Biochemist: Which surface does this 94-residue minibinder cover? Its target is a bacterial rubrerythrin diiron-binding domain-containing protein.

Target: MTLTQKETGLLKDLKGQEQLCIEKYRKYAAEAKSDQLRNLFNNIASVEEKHLTWVTDMMNGKDVATTSEIHADNQNCTAFSYPDEDSRQKDAFFCRDLLATEKHASSLYDVSVFEFTSPTARKTLNRIQSDEQQHGEQLYAYMKANNMYS

Starting binder: GLSAEEYRAELAAILERVLEEGMTDAIARELSAIRKRMEADGFSREDILEVFNALREEHREAARSSERAKEFFLMLRRVLNDQNDEFILYLVRQ

Backbone model:
């Protein structure tokens, strides 16, 4: 498949965004006080690594066959007993920063998807955007359980 | 039930409100309700996405250049993906 100059530029931007997301999730996972939050960040980072692979494959002109959705079941977030307010606020900062990152990533995919003519490319980008929005909701669920958004 | 064209017109009217006033809790609830109505009228997820895409294409310039239009179309994607209403309202308030 041959990409236009605009499509190539968009994929390069999306690749950079995926690389940044992975870096932040892995860094914050290493620093999180809560085991539940650390696991959440690492699980999301693993999904972002799949997205990076899909975007890279598209840049190389490959049709991506997305796999079955991976459902990280975290419907039952529980409050973590933080040892002090400073540690809770540190984890809260990670969540807020990553949520902002997810909002930005979702916007980039939303703008990008309509610039592609390949139905297969649009399906892949739509799937990634849906995953990004799910990651935002997972972060919000943790924040709600730990009173980090009011 | 309404046709695809009628739903698109309803969404276009809401887009005009967003362009004037910005995204509000009331508008976010309206969009969520429209998605649910479209499903009740028998629209598949793909049908709903096609309506959203047609609207976005019709307003391509605004979608590229207006932050309020960008927010509107992003909210349509959140509504399509059936995100939790409480989370959607949290995002509007940011």
């Amino acid at each position: 498949m041959t990409l236009t100059q605009k499509e190539t530029g968009l994929l390069k931007d999306l690749k950079g965004q995926e690389q940044l997301c992975i870096e932040k999730y892995r860094k914050y996972a290493a620093e999180a006080k809560s085991d539940q939050l650390r696991n959440l960040f690492n699980n999301i980072a693993s999904v972002e690594e799949k997205h990076l692979t899909w975007v890279t494959d598209m840049m190389n002109g490959k049709d991506v066959a997305t796999t079955s959705e991976i459902h990280a079941d975290n419907q039952n977030c529980t409050a973590f007993s933080y040892p002090d307010e400073d540690s809770r606020q540190k984890d809260a900062f990670f969540c807020r920063d990553l949520l902002a990152t997810e909002k930005h990533a979702s916007s980039l995919y939303d703008v990008s998807v309509f610039e592609f003519t390949s139905p297969t490319a649009r399906k892949t980008l739509n799937r990634i955007q849906s995953d990004e929005q799910q990651h935002g909701e997972q972060l919000y669920a943790y924040m709600k359980a730990n009173n980090m958004y009011s | 039930g309404l046709s695809a064209e009628e739903y698109r017109a309803e969404l276009a009217a809401i887009l005009e409100r967003v362009l004037e006033e910005g995204m509000t809790d009331a508008i976010a609830r309206e969009l969520s309700a429209i998605r649910k109505r479209m499903e009740a009228d028998g629209f598949s997820r793909e049908d709903i996405l096609e309506v959203f895409n047609a609207l976005r294409e019709e307003h391509r310039e605004a979608a590229r250049s207006s932050e309020r239009a960008k927010e509107f179309f992003l909210m349509l994607r959140r509504v399509l993906n059936d995100q939790n209403d409480e989370f959607i309202l949290y995002l509007v308030r940011q």

Structural biologist: A mostly helical face, where the target's hydrophobic Leu99, Phe114 and Tyr140 lie among polar and charged residues such as Asp110, Gln133 and Glu137. All structures and binding outcomes here come from computed models, not measurements. Mutations are always in the binder, and each step is compared with the reference, the best design so far.

Biochemist: F87H changes a helix 6 ring lying against target Leu99, Gly136, Glu137 and Tyr140. Keep or toss?

Structural biologist: Toss; predicted binding worsens. The variant cannot be placed reliably, so its contacts are unknown. Histidine may be too polar for this patch.

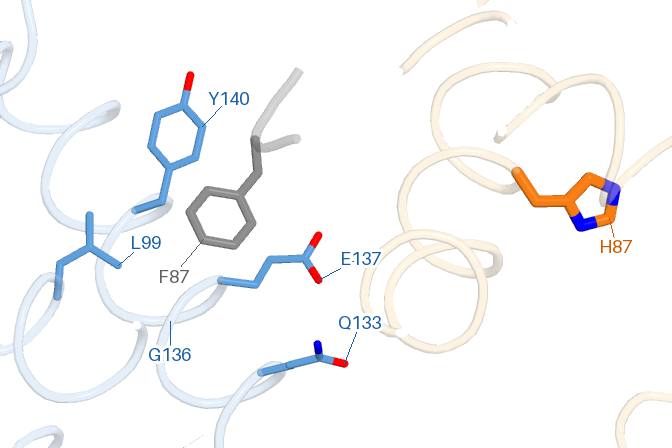
F87H overlaid on the earlier pose near target Leu99 and Tyr140, with the old side chain gray, the new orange and target residues blue. Only one of the repeated predictions is pictured each time, with dashes for its possible hydrogen bonds; some don't hold up in repeat predictions, and the text doesn't count them.

Biochemist: Loop residue Gln83 hydrogen-bonds to the backbone of target Gln133. Can I order Q83R without losing binding?

Structural biologist: Yes, binding should improve, making this the reference. Arg83 only grazes target Glu137, though its positive charge may suit that neighbor. Elsewhere, binder Arg45 gains a hydrogen bond to target Ser130, and binder Glu57 a salt bridge to target Arg122.

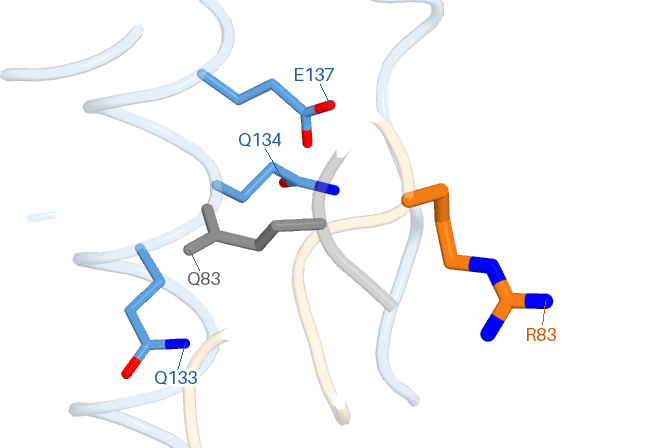
Q83R beside target Gln133, Gln134 and Glu137.

Biochemist: Lys70, in helix 5, has no lasting target contact. Your call on K70Y: keep, cut or indifferent?

Structural biologist: Cut; modelled binding worsens. Tyrosine reaches target Ser107 and Val111, but binder Arg56 loses its hydrogen bond to the backbone of target Asp110. The added contacts may not repay that loss.

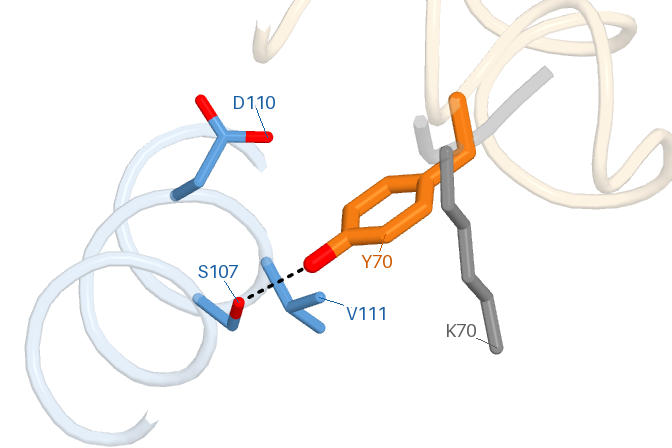
K70Y beside target Ser107, Asp110 and Val111.

Biochemist: Arg64, in helix 4, pairs with target Glu115 near target Lys6, while loop residue Asp82 faces a like charge in target Glu137. Does R64H with D82K strengthen the hold?

Structural biologist: No, it is predicted to weaken. Lys82 meets target Gln133 and Glu137, but His64 makes no stable contact, and binder Glu57 loses its salt bridge. Lost ion pairs may be the cost, though neither mutation is isolated.

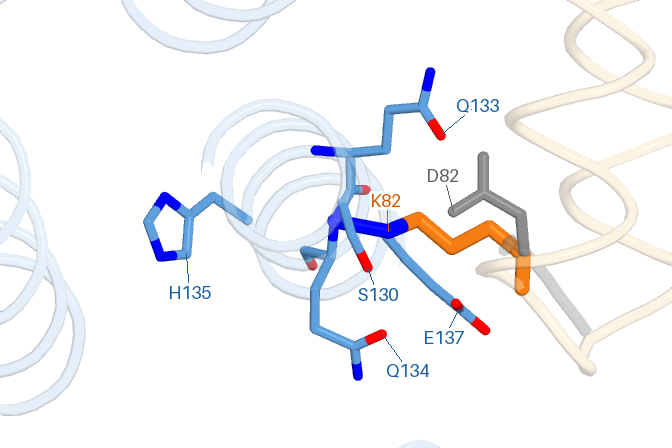
D82K beside target Gln133 and Glu137.

Biochemist: Asn53, in helix 3, touches target Phe114; Glu86, in helix 6, bonds with target Tyr140 and Lys144. Does N53V with E86Q gain or lose affinity?

Structural biologist: Neither; computed affinity is about the same, so the reference stays. The pose shifts, Val53 touches target Phe114 and Arg122, and Gln86 only skims its former partners. New contacts from binder Glu46 and Leu49 may offset lost salt bridges.

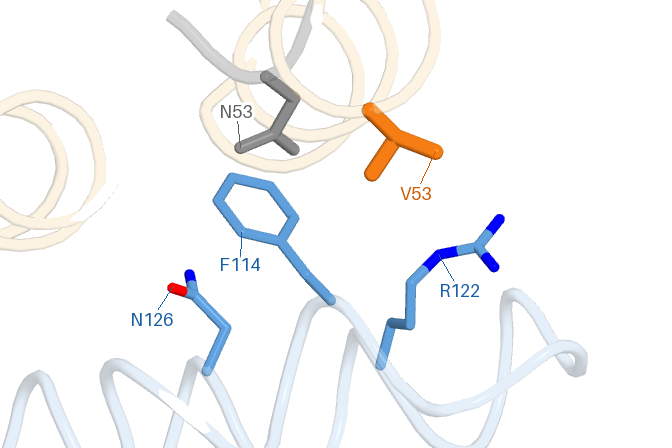
N53V beside target Phe114, Arg122 and Asn126.

Biochemist: Glu57, in helix 3, touches target Phe114 and pairs with target Arg122; Phe73, in helix 5, brushes target Asp110. Keep or toss E57N with F73N?

Structural biologist: Toss; predicted binding falls sharply. No trustworthy pose emerges, so contacts cannot explain it. Removing a charge, or a ring that perhaps supports the binder's fold, could contribute.

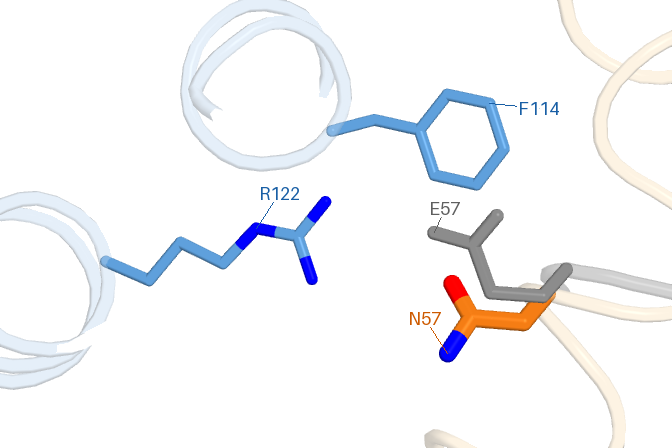
E57N with target Phe114 and Arg122.

Biochemist: Arg77, in helix 5, hydrogen-bonds with target Asn126, Gln129, Ser130 and Gln133. Is R77T safe to order?

Structural biologist: No, binding is expected to drop. Threonine bonds to target Asp110 and Gln129 and touches Phe114, but seems too short to span arginine's network.

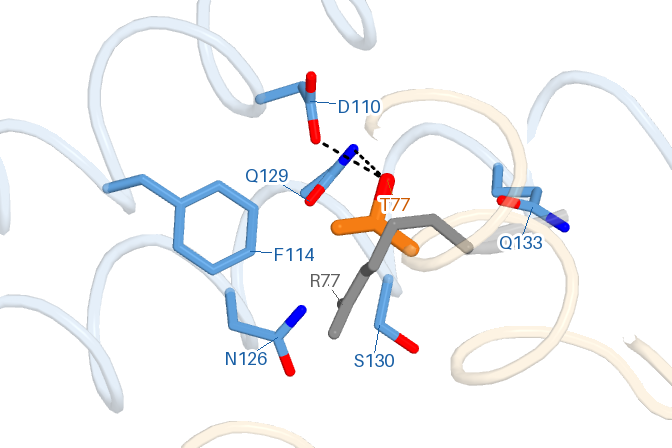
R77T beside target Asp110, Asn126, Gln129 and Ser130.

Biochemist: Loop residue Arg83 just reaches target Glu137. What is your call on R83N?

Structural biologist: Cut; computed binding worsens. Asn83 has no persistent contact, and neighboring binder Asn84 lets go of target Glu137. Arginine may help hold this loop near that acidic side chain.

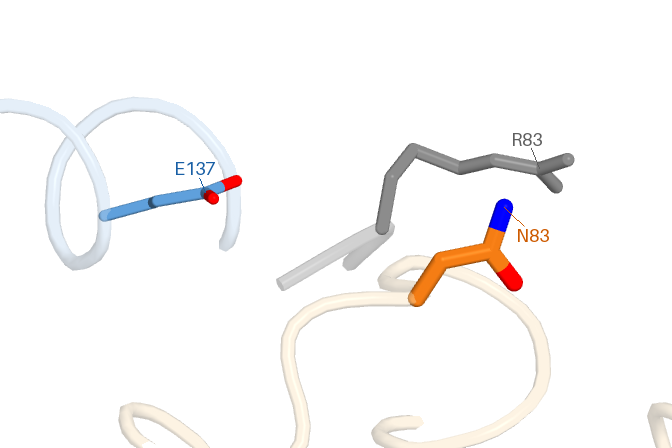
R83N with target Glu137.

Biochemist: Arg56, in helix 3, forms a salt bridge with target Asp110 and leans on target Phe114. Does R56A tighten binding?

Structural biologist: No, the modelled hold weakens. Alanine still touches Phe114 but loses Asp110, suggesting that the charge pairing matters.

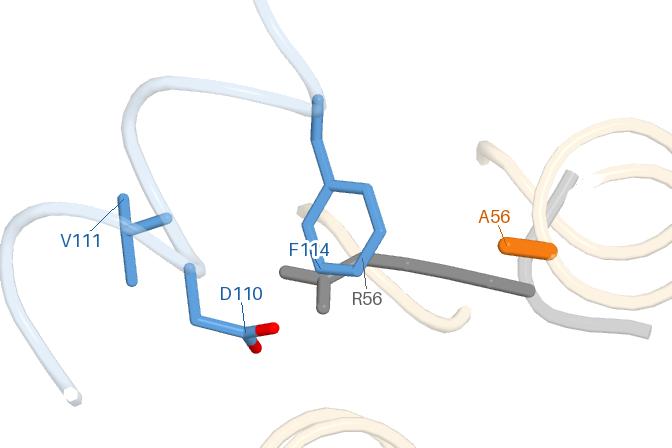
R56A beside target Asp110, Val111 and Phe114.

Biochemist: Asp82 still sits near target Glu137, and the binder's terminal Gln94 grazes target Lys103. Does D82T with Q94N gain or lose affinity?

Structural biologist: It gains a great deal of predicted affinity and becomes the reference. Thr82 hydrogen-bonds to Glu137, and the backbone of Asn94 to Lys103. Replacing repulsion with a hydrogen bond plausibly helps, but the two effects cannot be separated.

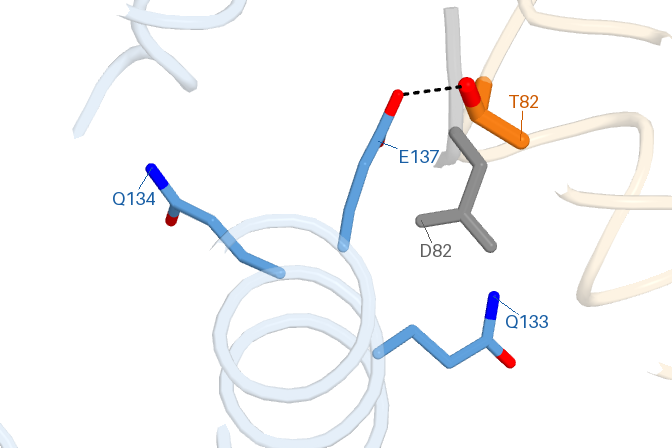
D82T beside target Gln133, Gln134 and Glu137.

Biochemist: R56P replaces the helix 3 arginine that meets target Asp110 and Phe114. Keep or toss?

Structural biologist: Toss; computed binding is far worse. Proline retains only Phe114, and binder Arg45 loses target Ser130. Besides removing the salt bridge, proline probably disturbs the helix, since it has no backbone amide hydrogen.

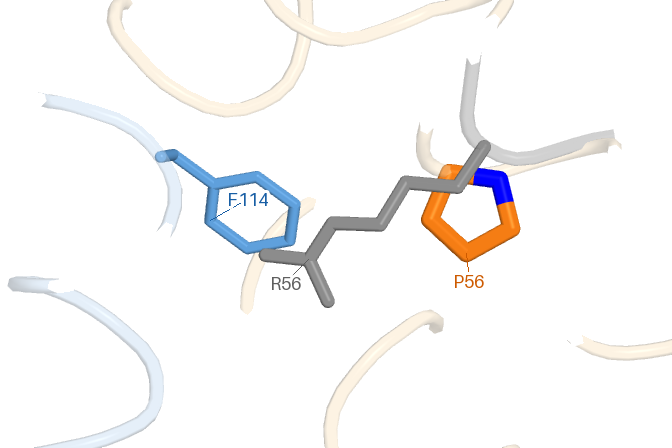
R56P near target Phe114, with the old binder overlaid on the new pose.

Biochemist: Arg78, in helix 5, lies near another positive charge, target Lys103. Can I order R78F without sacrificing binding?

Structural biologist: Yes, binding is expected to improve, and this becomes the reference. Phe78 rests against target Gln133, while binder Leu74 gains target Lys103 and binder Tyr90 gains target Met143. A neutral ring likely relieves repulsion while adding contact surface.

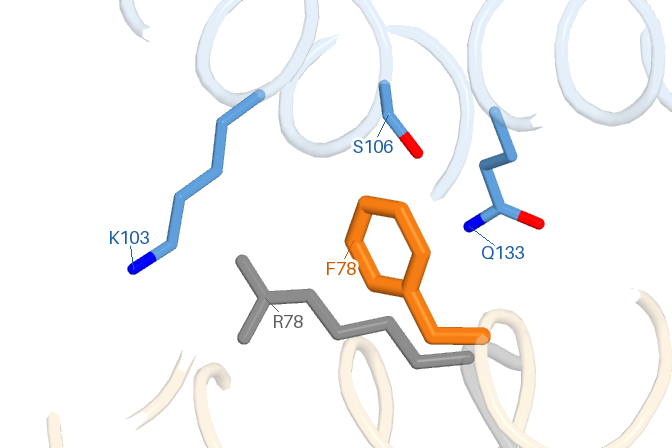
R78F beside target Lys103, Ser106 and Gln133.

Biochemist: Asn81, in helix 5, hydrogen-bonds to target Ser130 and Gln133. N81T: keep, cut or indifferent?

Structural biologist: Cut; predicted binding declines. Threonine touches both but bonds only to Gln133, and binder Arg56 loses its salt bridge. Asparagine's amide seems better shaped to link both partners.

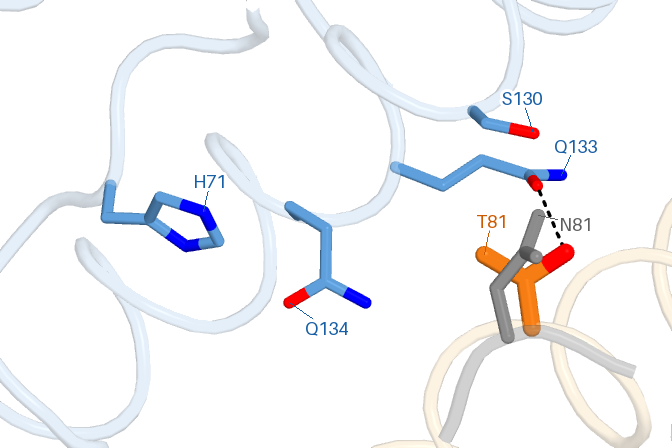
N81T beside target Ser130 and Gln133.

Biochemist: Arg77 bonds with target Asn126, Gln129 and Ser130, and Phe78 covers target Gln133. Does R77V with F78M strengthen the hold?

Structural biologist: No, it is modelled as much weaker. Met78 keeps the Gln133 contact, and Val77 touches Gln129 and Gln133 without hydrogen bonds. Losing arginine's network would fit R77T too, though methionine may share the blame.

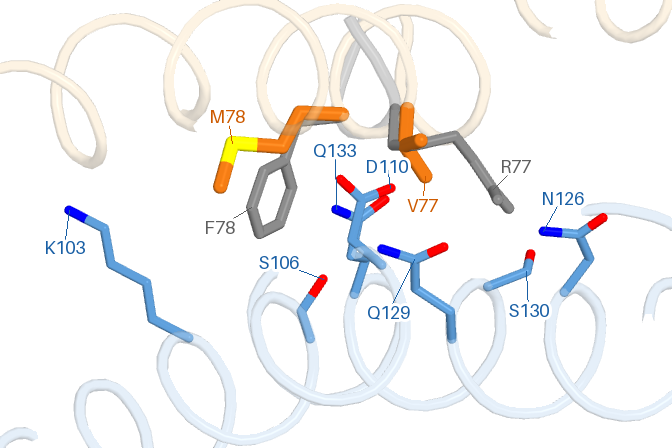
R77V and F78M beside target Asn126, Gln129, Ser130 and Gln133.

Biochemist: Tyr90, in helix 6, nestles among target Leu99, Tyr140, Met143 and Tyr149. Which way does Y90M move affinity?

Structural biologist: Predicted affinity falls. Methionine keeps Leu99 and Tyr140 but misses Met143 and Tyr149, so this patch probably needs the ring's breadth.

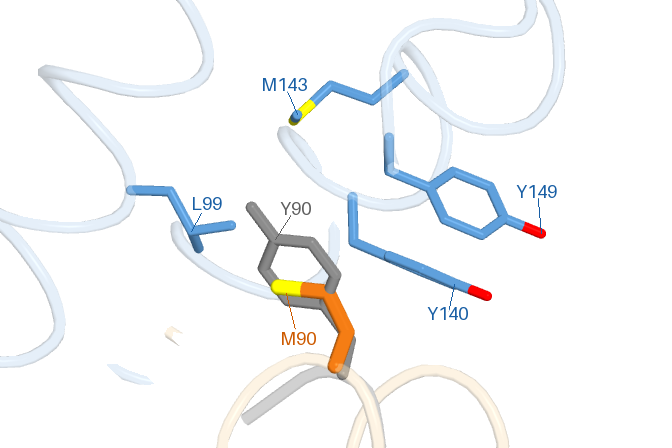
Y90M beside target Leu99, Tyr140, Met143 and Tyr149.

Biochemist: Arg56 pairs with target Asp110, and Glu86 with target Lys144. Keep or toss R56F with E86S?

Structural biologist: Toss; computed binding drops steeply. In a shifted pose, Phe56 meets target Val113 and Phe114, and Ser86 hydrogen-bonds with target Tyr140 and Lys144. These apparently cannot replace the salt bridges lost at both positions and at binder Arg64.

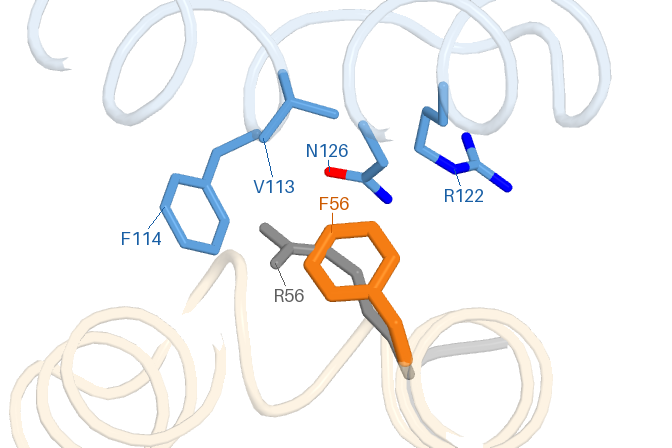
R56F near target Val113 and Phe114, with the old binder overlaid on the new pose.

Biochemist: Phe78 lies on target Gln133, and Phe87 on the patch around target Leu99 and Tyr140. Can I safely order F78S with F87R?

Structural biologist: No, expect much weaker binding. Ser78 hydrogen-bonds to Gln133; Arg87 bonds to the backbone of target Gly136 and keeps Tyr140, but loses Leu99 and Glu137. Polar bonds seem a poor trade for these rings, consistent with F87H.

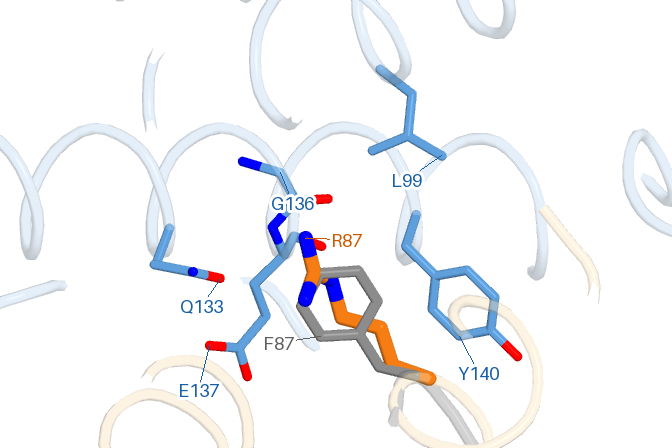
F87R beside target Leu99, Gly136, Glu137 and Tyr140.

Biochemist: Leu74, in helix 5, contacts target Lys103, Ser106 and Ser107; loop residue Asn84 skims target Asp73, Glu137 and Tyr140. Your call on L74F with N84D?

Structural biologist: Cut; modelled binding is far worse. Phe74 adds target Asp110, and Asp84 pairs with target Lys144, but binder Thr82 loses its hydrogen bond to Glu137. Extra bulk, or a negative charge near Glu137, may hurt; the contacts do not explain so large a drop.

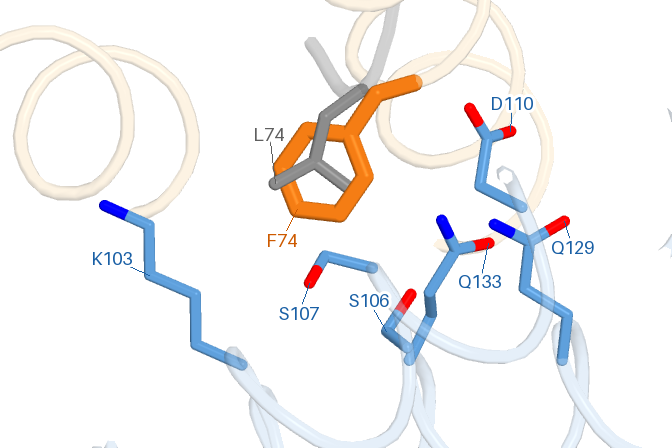
L74F beside target Lys103, Ser106, Ser107 and Asp110.

Biochemist: Which design ranks best overall?

Structural biologist: The one carrying Q83R, D82T, Q94N and R78F. It is predicted to bind far better than the start, with a confidently modelled interface.

Its sequence: GLSAEEYRAELAAILERVLEEGMTDAIARELSAIRKRMEADGFSREDILEVFNALREEHREAARSSERAKEFFLMLRFVLNTRNDEFILYLVRN

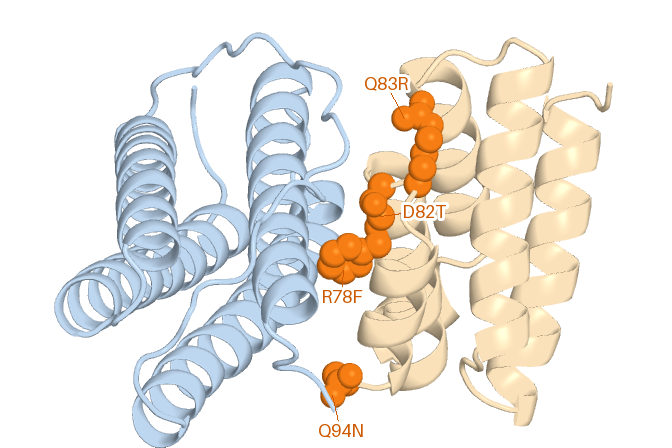
The whole final complex, with the target pale blue, the binder pale orange and side chains that differ from the start as orange spheres.

Biochemist: So what does this target want from a binder?

Structural biologist: The predictions favor aromatic rings at binder positions 87 and 90, covering the patch around target Leu99 and Tyr140, and phenylalanine over arginine at 78, against target Gln133. They favor binder Arg56 pairing with target Asp110, and binder Arg77 and Asn81 hydrogen-bonding along the target helix from Asn126 to Gln133. Near target Glu137, they prefer arginine at binder position 83 and a neutral hydrogen-bonding threonine at 82, although Thr82 is only assessed together with Asn94.

They argue against like charges facing target Lys103 or Glu137, proline in helix 3, polar replacements for the interface rings, and swapping out binder Arg56, Arg77 or Asn81 for side chains that cannot make the same bonds, even when new contacts appear in exchange.